Designing an antibody Fv against the PH domain of sterol 3-beta-glucosyltransferase

Target, the PH domain of Leptosphaeria maculans sterol 3-beta-glucosyltransferase: DVSKTGYLSKRGRSKHNRYWFILRGDVLAYYTNPAELYFPRNRINLQYAISAEVLEPKRKGDEETSFVVTTDERTYQFKADSVASAREWVKSIQKVIF

Starting Fv, numbered sequentially along each chain: VH: QVQLVQSGAEVKKPGASVKVSCKASGYTFEFFKTSWVRQAPGQGIEWMGWIFAFKNITNYAQKVQGRVTMTTDRSTSTAYMDLRSLRSDDTAVYYCARSPRDNVPTPNPAYRTAVWGQGTTVTVSS VL: DVVMTQSPLSLPVTLGQPASISCRSSQSLVDGDDETNLNWFQQRPGQSPRRLIYKVSNRDSGVPDRFSGSGSGTDFTLKISRVEAEDVGFYYCMQKTHLPRTFGGGTKVEIK

Structure prediction before any mutation:
């Protein structure tokens, strides 16, 4: 069952890329276009996730819209459209981890 | 100092079992997959499987499925690989290894290197 | 399973001269994030393997800059710009894009 969907900007090699994310069970899949859900661009297996947390902003006064998910092999950084969205994503992912 | 230390060499007869230990130090053991590989004499490296202690998840190579059990003891930060029904072609050096973690945004030098145990020679002979 | 084919199997080199090792995969190693998960390992005589290169061209911490990796898709190369005595041993490529993870057969580097 799908527990959460929405746009997030995922930190890539040199820049953030905006994808449509679907959290289903313990898999966080993402797509270039929510109208084309045949093949995800990639999946993050949250079975191996150890934490999710909101990040303090780098610049004083900026909103806490970024969060990080850490797995056994990698740390992923995301930026949500709002503080509330970031917190909701972190809570949803934490439910899968713990 | 990040380190994996394995148990000593073993000589076994066909049909027996062997249990190799791999003690981790210098990092939070349960938050990394611990992989097991082996290298038969004069041969390349063959992946056997891994264990992720935090969620107690295992994944085994098809060739050894049904004969291998990987476990951990989180209180001693030790991984174990138990291989049963030994055959002569199981003769090899067995290694445990910790995969590195690529970190963004918080780099940790201790997590960015691959770490291997020193190896455990298992000889299976009649 | 993805087959990883290395060449040469044996590579005698003169100290101070370059060495080049090829690795070819039976399938593309590019993943869904456009990352190519091809690693190189060194195994010195009597020692455990250590990773030299990850994601084709990135040197691990403490790896001398005489080691470099290159390639794309299915064809990859490890180069040692000037071979030193401590570089003797076996070198393996390994892919982790596809399950199961698979290693190349190895290349023995030795001083002639």

All structures and outcomes here are computed rather than measured, so real binding may differ.

1. Q: Heavy-chain F52 and F54 in CDR-H2 rest against target I50, with F52 also meeting Y48 and D72. Light-chain G32 in CDR-L1 grazes target R41 and N42. What do heavy-chain F52I and F54W with light-chain G32F do? A: They give a far poorer predicted binder, with no reliable placement on the target. Reshaping the aromatic pair may spoil its fit, but no change is tested alone.

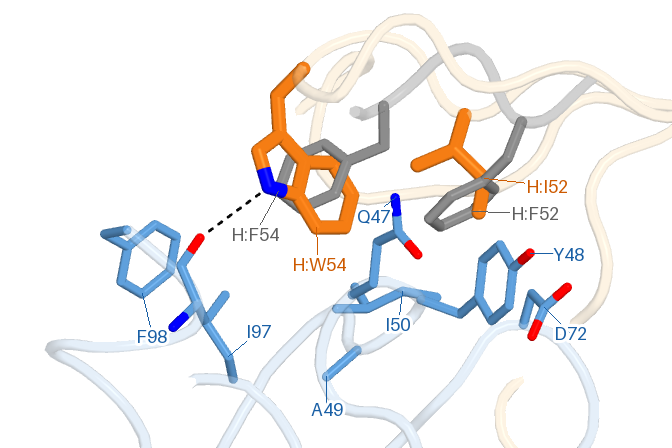
Heavy-chain F52I and F54W near target Y48, I50 and D72, with old side chains gray, new ones orange and target residues blue. The close-ups each come from a single predicted structure, whose polar contacts are dashed; the description keeps to bonds found in a majority of the models.

2. Q: Heavy-chain F31 (CDR-H1) and F54 touch target I50, heavy-chain R101 (CDR-H3) lies along target T70 to R74, and light-chain D34 pairs with target R41. How do heavy-chain F31Y, F54H and R101E with light-chain D34T fare? A: They score far below the template, the best design so far. The complex is uncertain, though glutamate could be repelled by target D72 and E73.

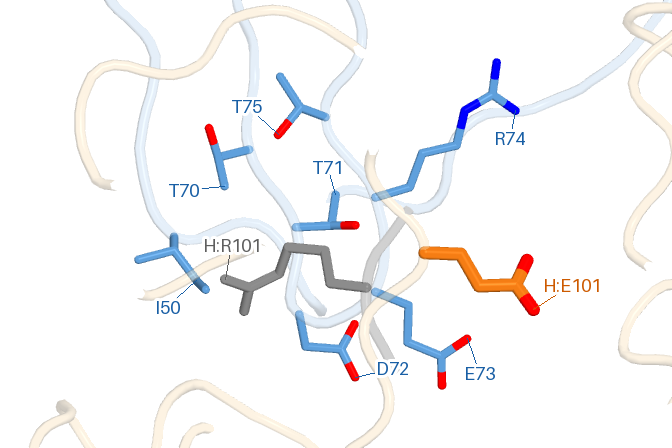
Heavy-chain R101E beside target T70 to T75.

3. Q: Heavy-chain F54 contacts target I50, heavy-chain V104 brushes target V68, T75 and Q77, and light-chain D34 pairs with target R41. What follows from heavy-chain F54L and V104A with light-chain D34Y? A: Predicted binding is about level, and the template stays. Leucine loses target I50, while tyrosine packs against and hydrogen-bonds to target R41. Heavy-chain K55 gains contacts with target L46 and Q47, perhaps offsetting the losses.

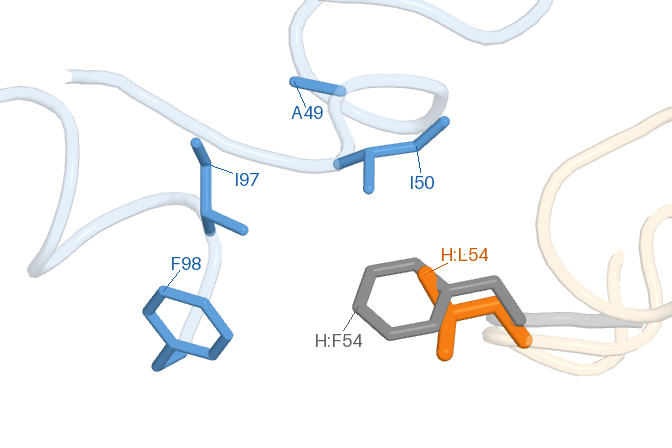
Heavy-chain F54L near target A49 and I50.

4. Q: Heavy-chain F31 meets target I50, heavy-chain K55 bonds to target I97's backbone, heavy-chain I57 covers target Q47 and Y48, and light-chain E35 pairs with target R13. What about heavy-chain F31Y, K55S and I57M with light-chain E35V? A: The set is expected to hurt badly, and yields no dependable structure. Removing charged contacts from both chains may contribute.

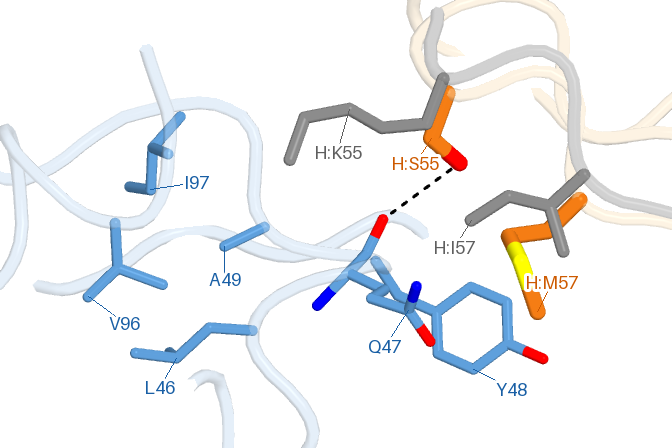
Heavy-chain K55S and I57M near target Q47, Y48 and I97.

5. Q: Heavy-chain R101 bonds to the target backbone at T71 and D72, as heavy-chain D102 does at T75. Light-chain G32 skims target R41, while light-chain D60 (CDR-L2) has no steady partner. How do heavy-chain R101V and D102T with light-chain G32I and D60S compare? A: They are predicted to destabilize the complex greatly, leaving its geometry unclear. One possible cause is that valine's side chain cannot donate hydrogen bonds.

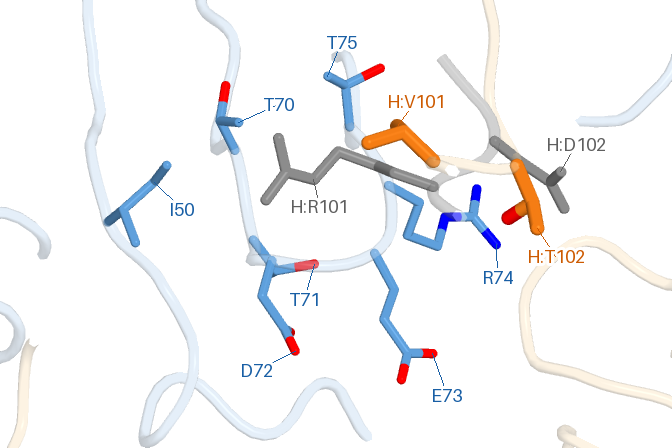
Heavy-chain R101V and D102T beside target T70 to T75.

6. Q: Heavy-chain F52 sits against target Y48, I50 and D72, and heavy-chain F32 and V104 graze target D72 and T75 respectively. Light-chain R101 (CDR-L3) pairs with target E73. What comes of heavy-chain F32L, F52D and V104K with light-chain R101Y? A: This is a much poorer predicted binder, without a trustworthy binding mode. Aspartate may be costly against the largely nonpolar target Y48 and I50.

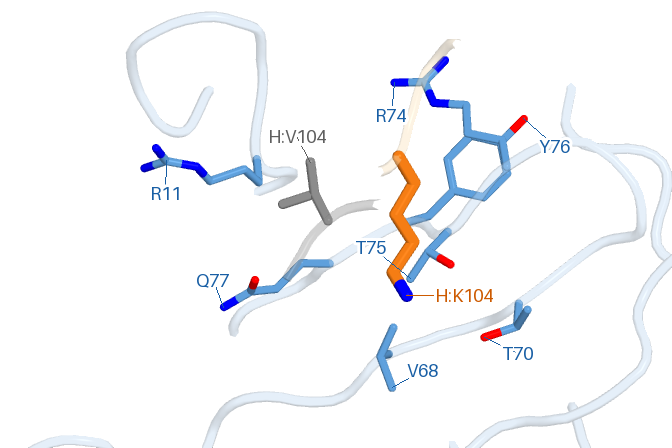
Heavy-chain V104K, overlaid on the earlier pose, near target V68, T75 and Q77.

7. Q: Heavy-chain P100 and light-chain K96 lightly touch target E73, heavy-chain R101 holds the same target loop, and light-chain D34 pairs with target R41. What do heavy-chain P100A and R101P with light-chain D34Y and K96E do? A: They score far below the template, and the contacts cannot be assigned. Proline donates no hydrogen bonds and glutamate may repel target E73, so either could contribute.

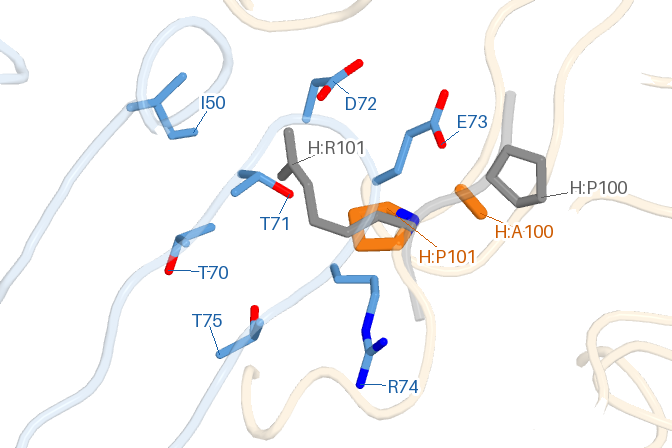
Heavy-chain P100A and R101P beside target T70 to T75.

8. Q: Heavy-chain R101, D102 and P105 contact the target's T71 to R74 loop, T75 and L55 respectively. How do heavy-chain R101F, D102T and P105V fare? A: Severe destabilization is predicted, with no settled arrangement. Phenylalanine offers bulk without arginine's hydrogen bonds, a plausible but unisolated cause.

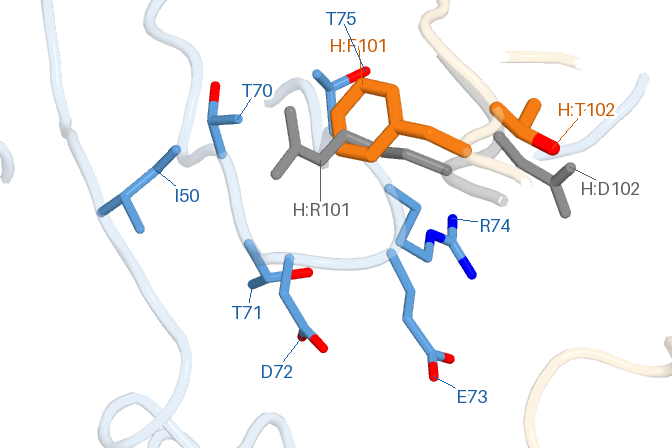
Heavy-chain R101F and D102T beside target T70 to T75.

9. Q: Heavy-chain R101 packs along the target loop and bonds to its backbone at T71 and D72. What does heavy-chain R101N do alone? A: It scores level with the template and is not kept. Asparagine retains the bond to target T71 and packing with E73 and R74, suggesting that hydrogen bonding matters more here than positive charge.

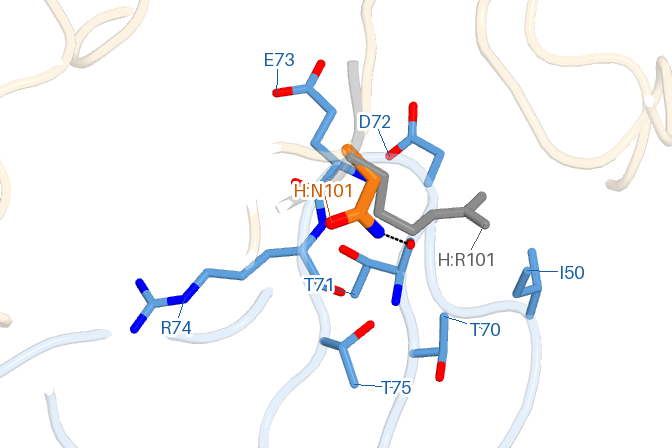
Heavy-chain R101N beside target T71, E73 and R74.

10. Q: Heavy-chain N103 in CDR-H3 just reaches target T75. What is the effect of heavy-chain N103D? A: Little difference is expected, and the template stands. Aspartate only grazes target R74 and T75, apparently too loosely for its charge to matter.

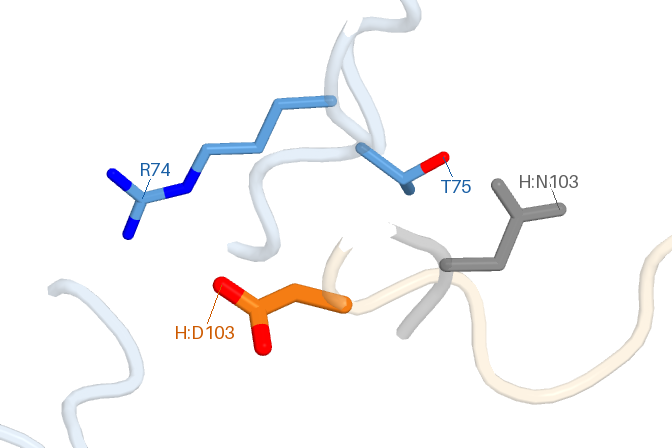
Heavy-chain N103D near target R74 and T75.

11. Q: Heavy-chain I57 covers target Q47 and Y48, and heavy-chain D102 shares a backbone bond with target T75. Light-chain D34 pairs with target R41, and light-chain K96 brushes target E73. What about heavy-chain I57L and D102I with light-chain D34P and K96R? A: The result is a poorer predicted binder. Isoleucine adds a backbone bond to target E73, and arginine adds a salt bridge there. However, CDR-L1 loses its salt bridges to target R41 and R13 and a hydrogen bond to N42, which may outweigh the gains.

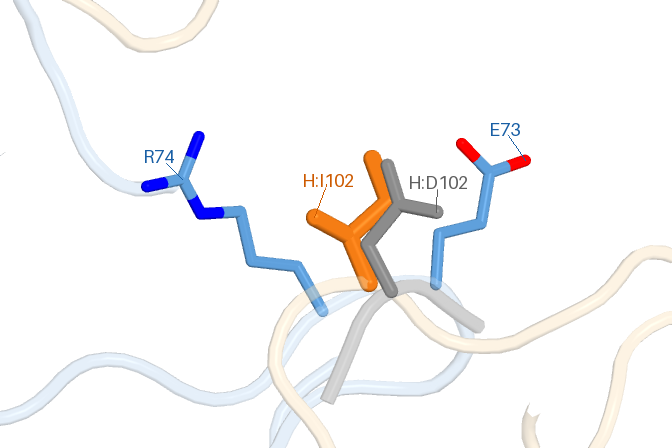
Heavy-chain D102I near target E73 and R74.

12. Q: Heavy-chain F52 and I57 both lean on target Y48, while heavy-chain S99 and P100 skim target E73. How do heavy-chain F52D, I57M, S99Y and P100N compare? A: They are expected to hurt greatly, and no credible pose emerges. As in round 6, swapping an aromatic ring for a charge is a suspect.

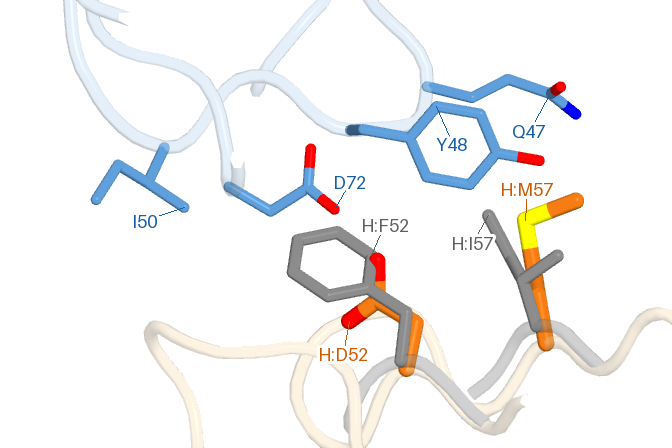
Heavy-chain F52D and I57M, overlaid on the earlier pose, near target Q47, Y48 and I50.

13. Q: Light-chain L99 in CDR-L3 makes no lasting target contact. What does light-chain L99E do? A: It gives a better predicted binder, which becomes the template. Glutamate has no steady target partner either, so its contacts do not explain the gain.

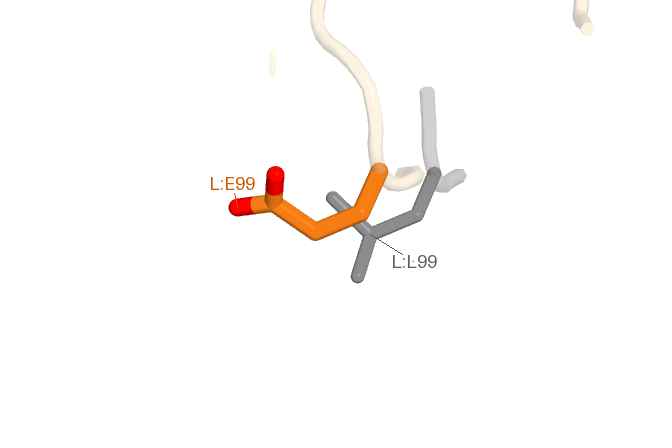
Light-chain L99E, with no target residue close enough to draw.

14. Q: Light-chain D33 forms salt bridges with target K10 and R74 and hydrogen bonds with Y30 and N42. Heavy-chain F31 meets target I50, while heavy-chain F32 and N103 graze target D72 and T75 respectively. What follows from heavy-chain F31W, F32L and N103T with light-chain D33I? A: The variant scores far below the template. Tryptophan still meets target I50, but isoleucine merely rests on target N42, and hydrogen bonds to target I97, D72 and R41 vanish elsewhere. Losing the aspartate's polar network is a likely contributor.

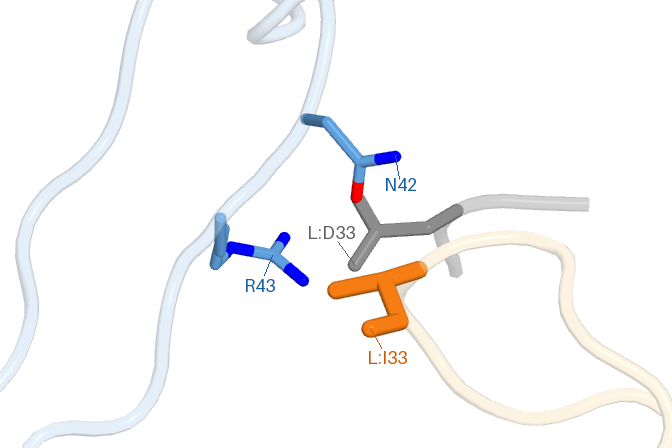
Light-chain D33I near target N42 and R43, with the old binder overlaid on the new pose.

15. Q: Heavy-chain R101 bonds to target T71 and D72, and heavy-chain N103 brushes target R74 and T75. Light-chain E35 and R101 pair with target R13 and E73 respectively. How do heavy-chain R101N and N103D with light-chain E35Y and R101Y fare? A: They are predicted to stabilize the complex, and all enter the template. Asparagine hydrogen-bonds to target T71, R74 and T75, and aspartate now forms a salt bridge with target R74. Light-chain Y35 lies against target G12 and R13, and light-chain Y101 against target E73, each making a hydrogen bond. Both heavy-chain changes are neutral alone, so the gain may come from the tyrosines or from the combination.

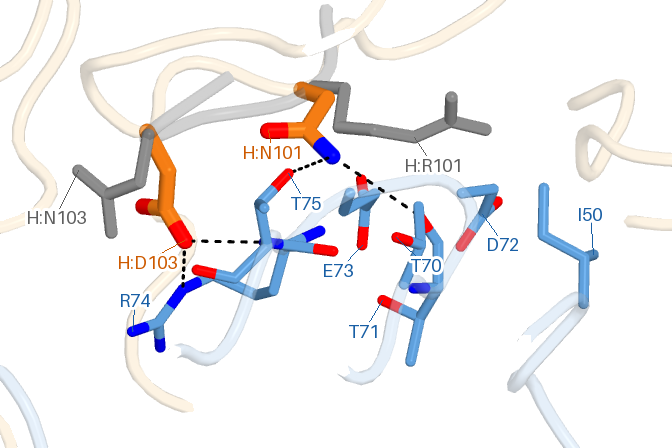
Heavy-chain R101N and N103D beside target T71, R74 and T75.

16. Q: In CDR-H3, heavy-chain P100 skims target D72 and E73, and heavy-chain Y111 touches target I50. Light-chain D60 lacks a steady contact. What do heavy-chain P100A and Y111W with light-chain D60S do? A: They are expected to help, and are carried forward. Tryptophan spans target I50, T70 and D72, while alanine and serine gain no partners. The larger ring is a plausible cause, though removing proline could also let the loop settle.

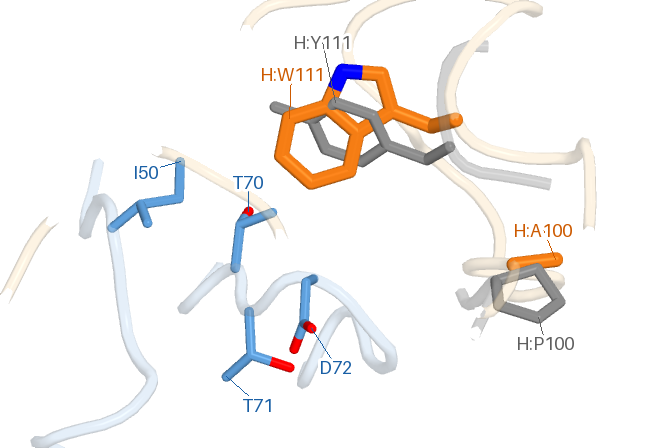
Heavy-chain Y111W and P100A near target I50, T70 and D72.

17. Q: Heavy-chain F54 nestles against target I50, I97 and F98, and heavy-chain N101 bonds to target T71, R74 and T75. Light-chain D31 grazes target R74, and the light-chain G32 backbone bonds to target R41. What about heavy-chain F54I and N101D with light-chain D31G and G32S? A: They make a far poorer predicted binder with no reliable placement, so the template stays. Aspartate lacks the amide donor and brings negative charge to an acidic loop, which may compound the loss of the ring.

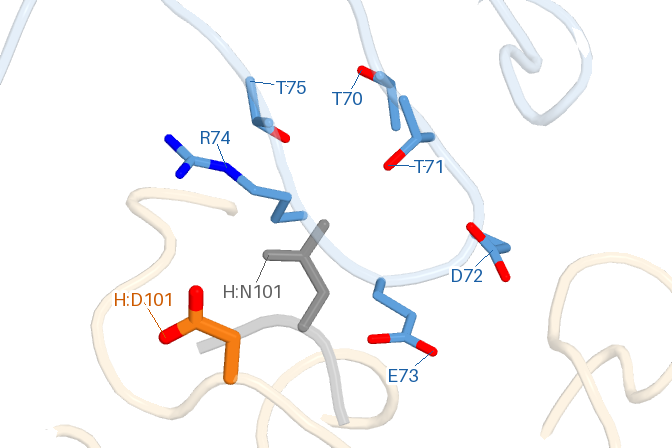
Heavy-chain N101D beside target T70 to T75.

The best design comes from round 16 and is a far better predicted binder than the start. It carries heavy-chain P100A, R101N, N103D and Y111W with light-chain E35Y, D60S, L99E and R101Y.

Its sequence: VH: QVQLVQSGAEVKKPGASVKVSCKASGYTFEFFKTSWVRQAPGQGIEWMGWIFAFKNITNYAQKVQGRVTMTTDRSTSTAYMDLRSLRSDDTAVYYCARSANDDVPTPNPAWRTAVWGQGTTVTVSS VL: DVVMTQSPLSLPVTLGQPASISCRSSQSLVDGDDYTNLNWFQQRPGQSPRRLIYKVSNRSSGVPDRFSGSGSGTDFTLKISRVEAEDVGFYYCMQKTHEPYTFGGGTKVEIK

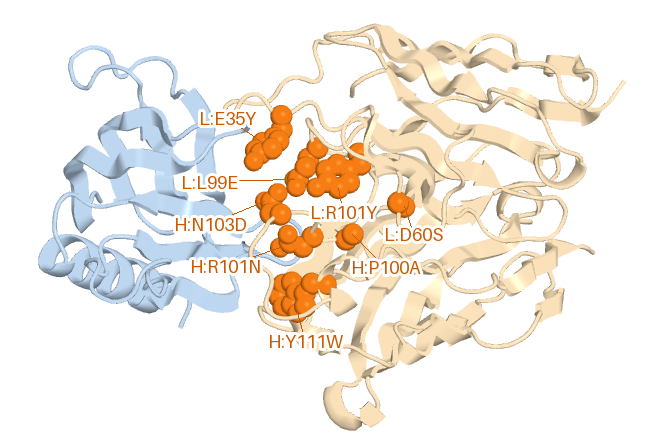
The final complex, with the target pale blue, the binder pale orange and side chains that differ from the start as orange spheres.

The predictions favor aromatic cover for the target patch of Y48, I50, I97 and F98, supplied by heavy-chain F31, W50, F52, F54 and W111. Along target T71 to T75, they favor a hydrogen-bond donor at heavy-chain position 101 and matched charges: heavy-chain K33 for target D72, light-chain K96 for target E73, and heavy-chain D103 for target R74. Acidic light-chain D33 and D34 suit target K10 and R41, while tyrosines at light-chain positions 35 and 101 can replace salt bridges with packing and hydrogen bonds. Light-chain E99 is also favored, for no evident reason.

The predictions disfavor acidic or nonpolar residues at heavy-chain position 101, loss of the heavy-chain F52 ring, and stripping polar contacts from CDR-L1. These cautions rest on rounds with several changes, so the blame on any one position is an inference.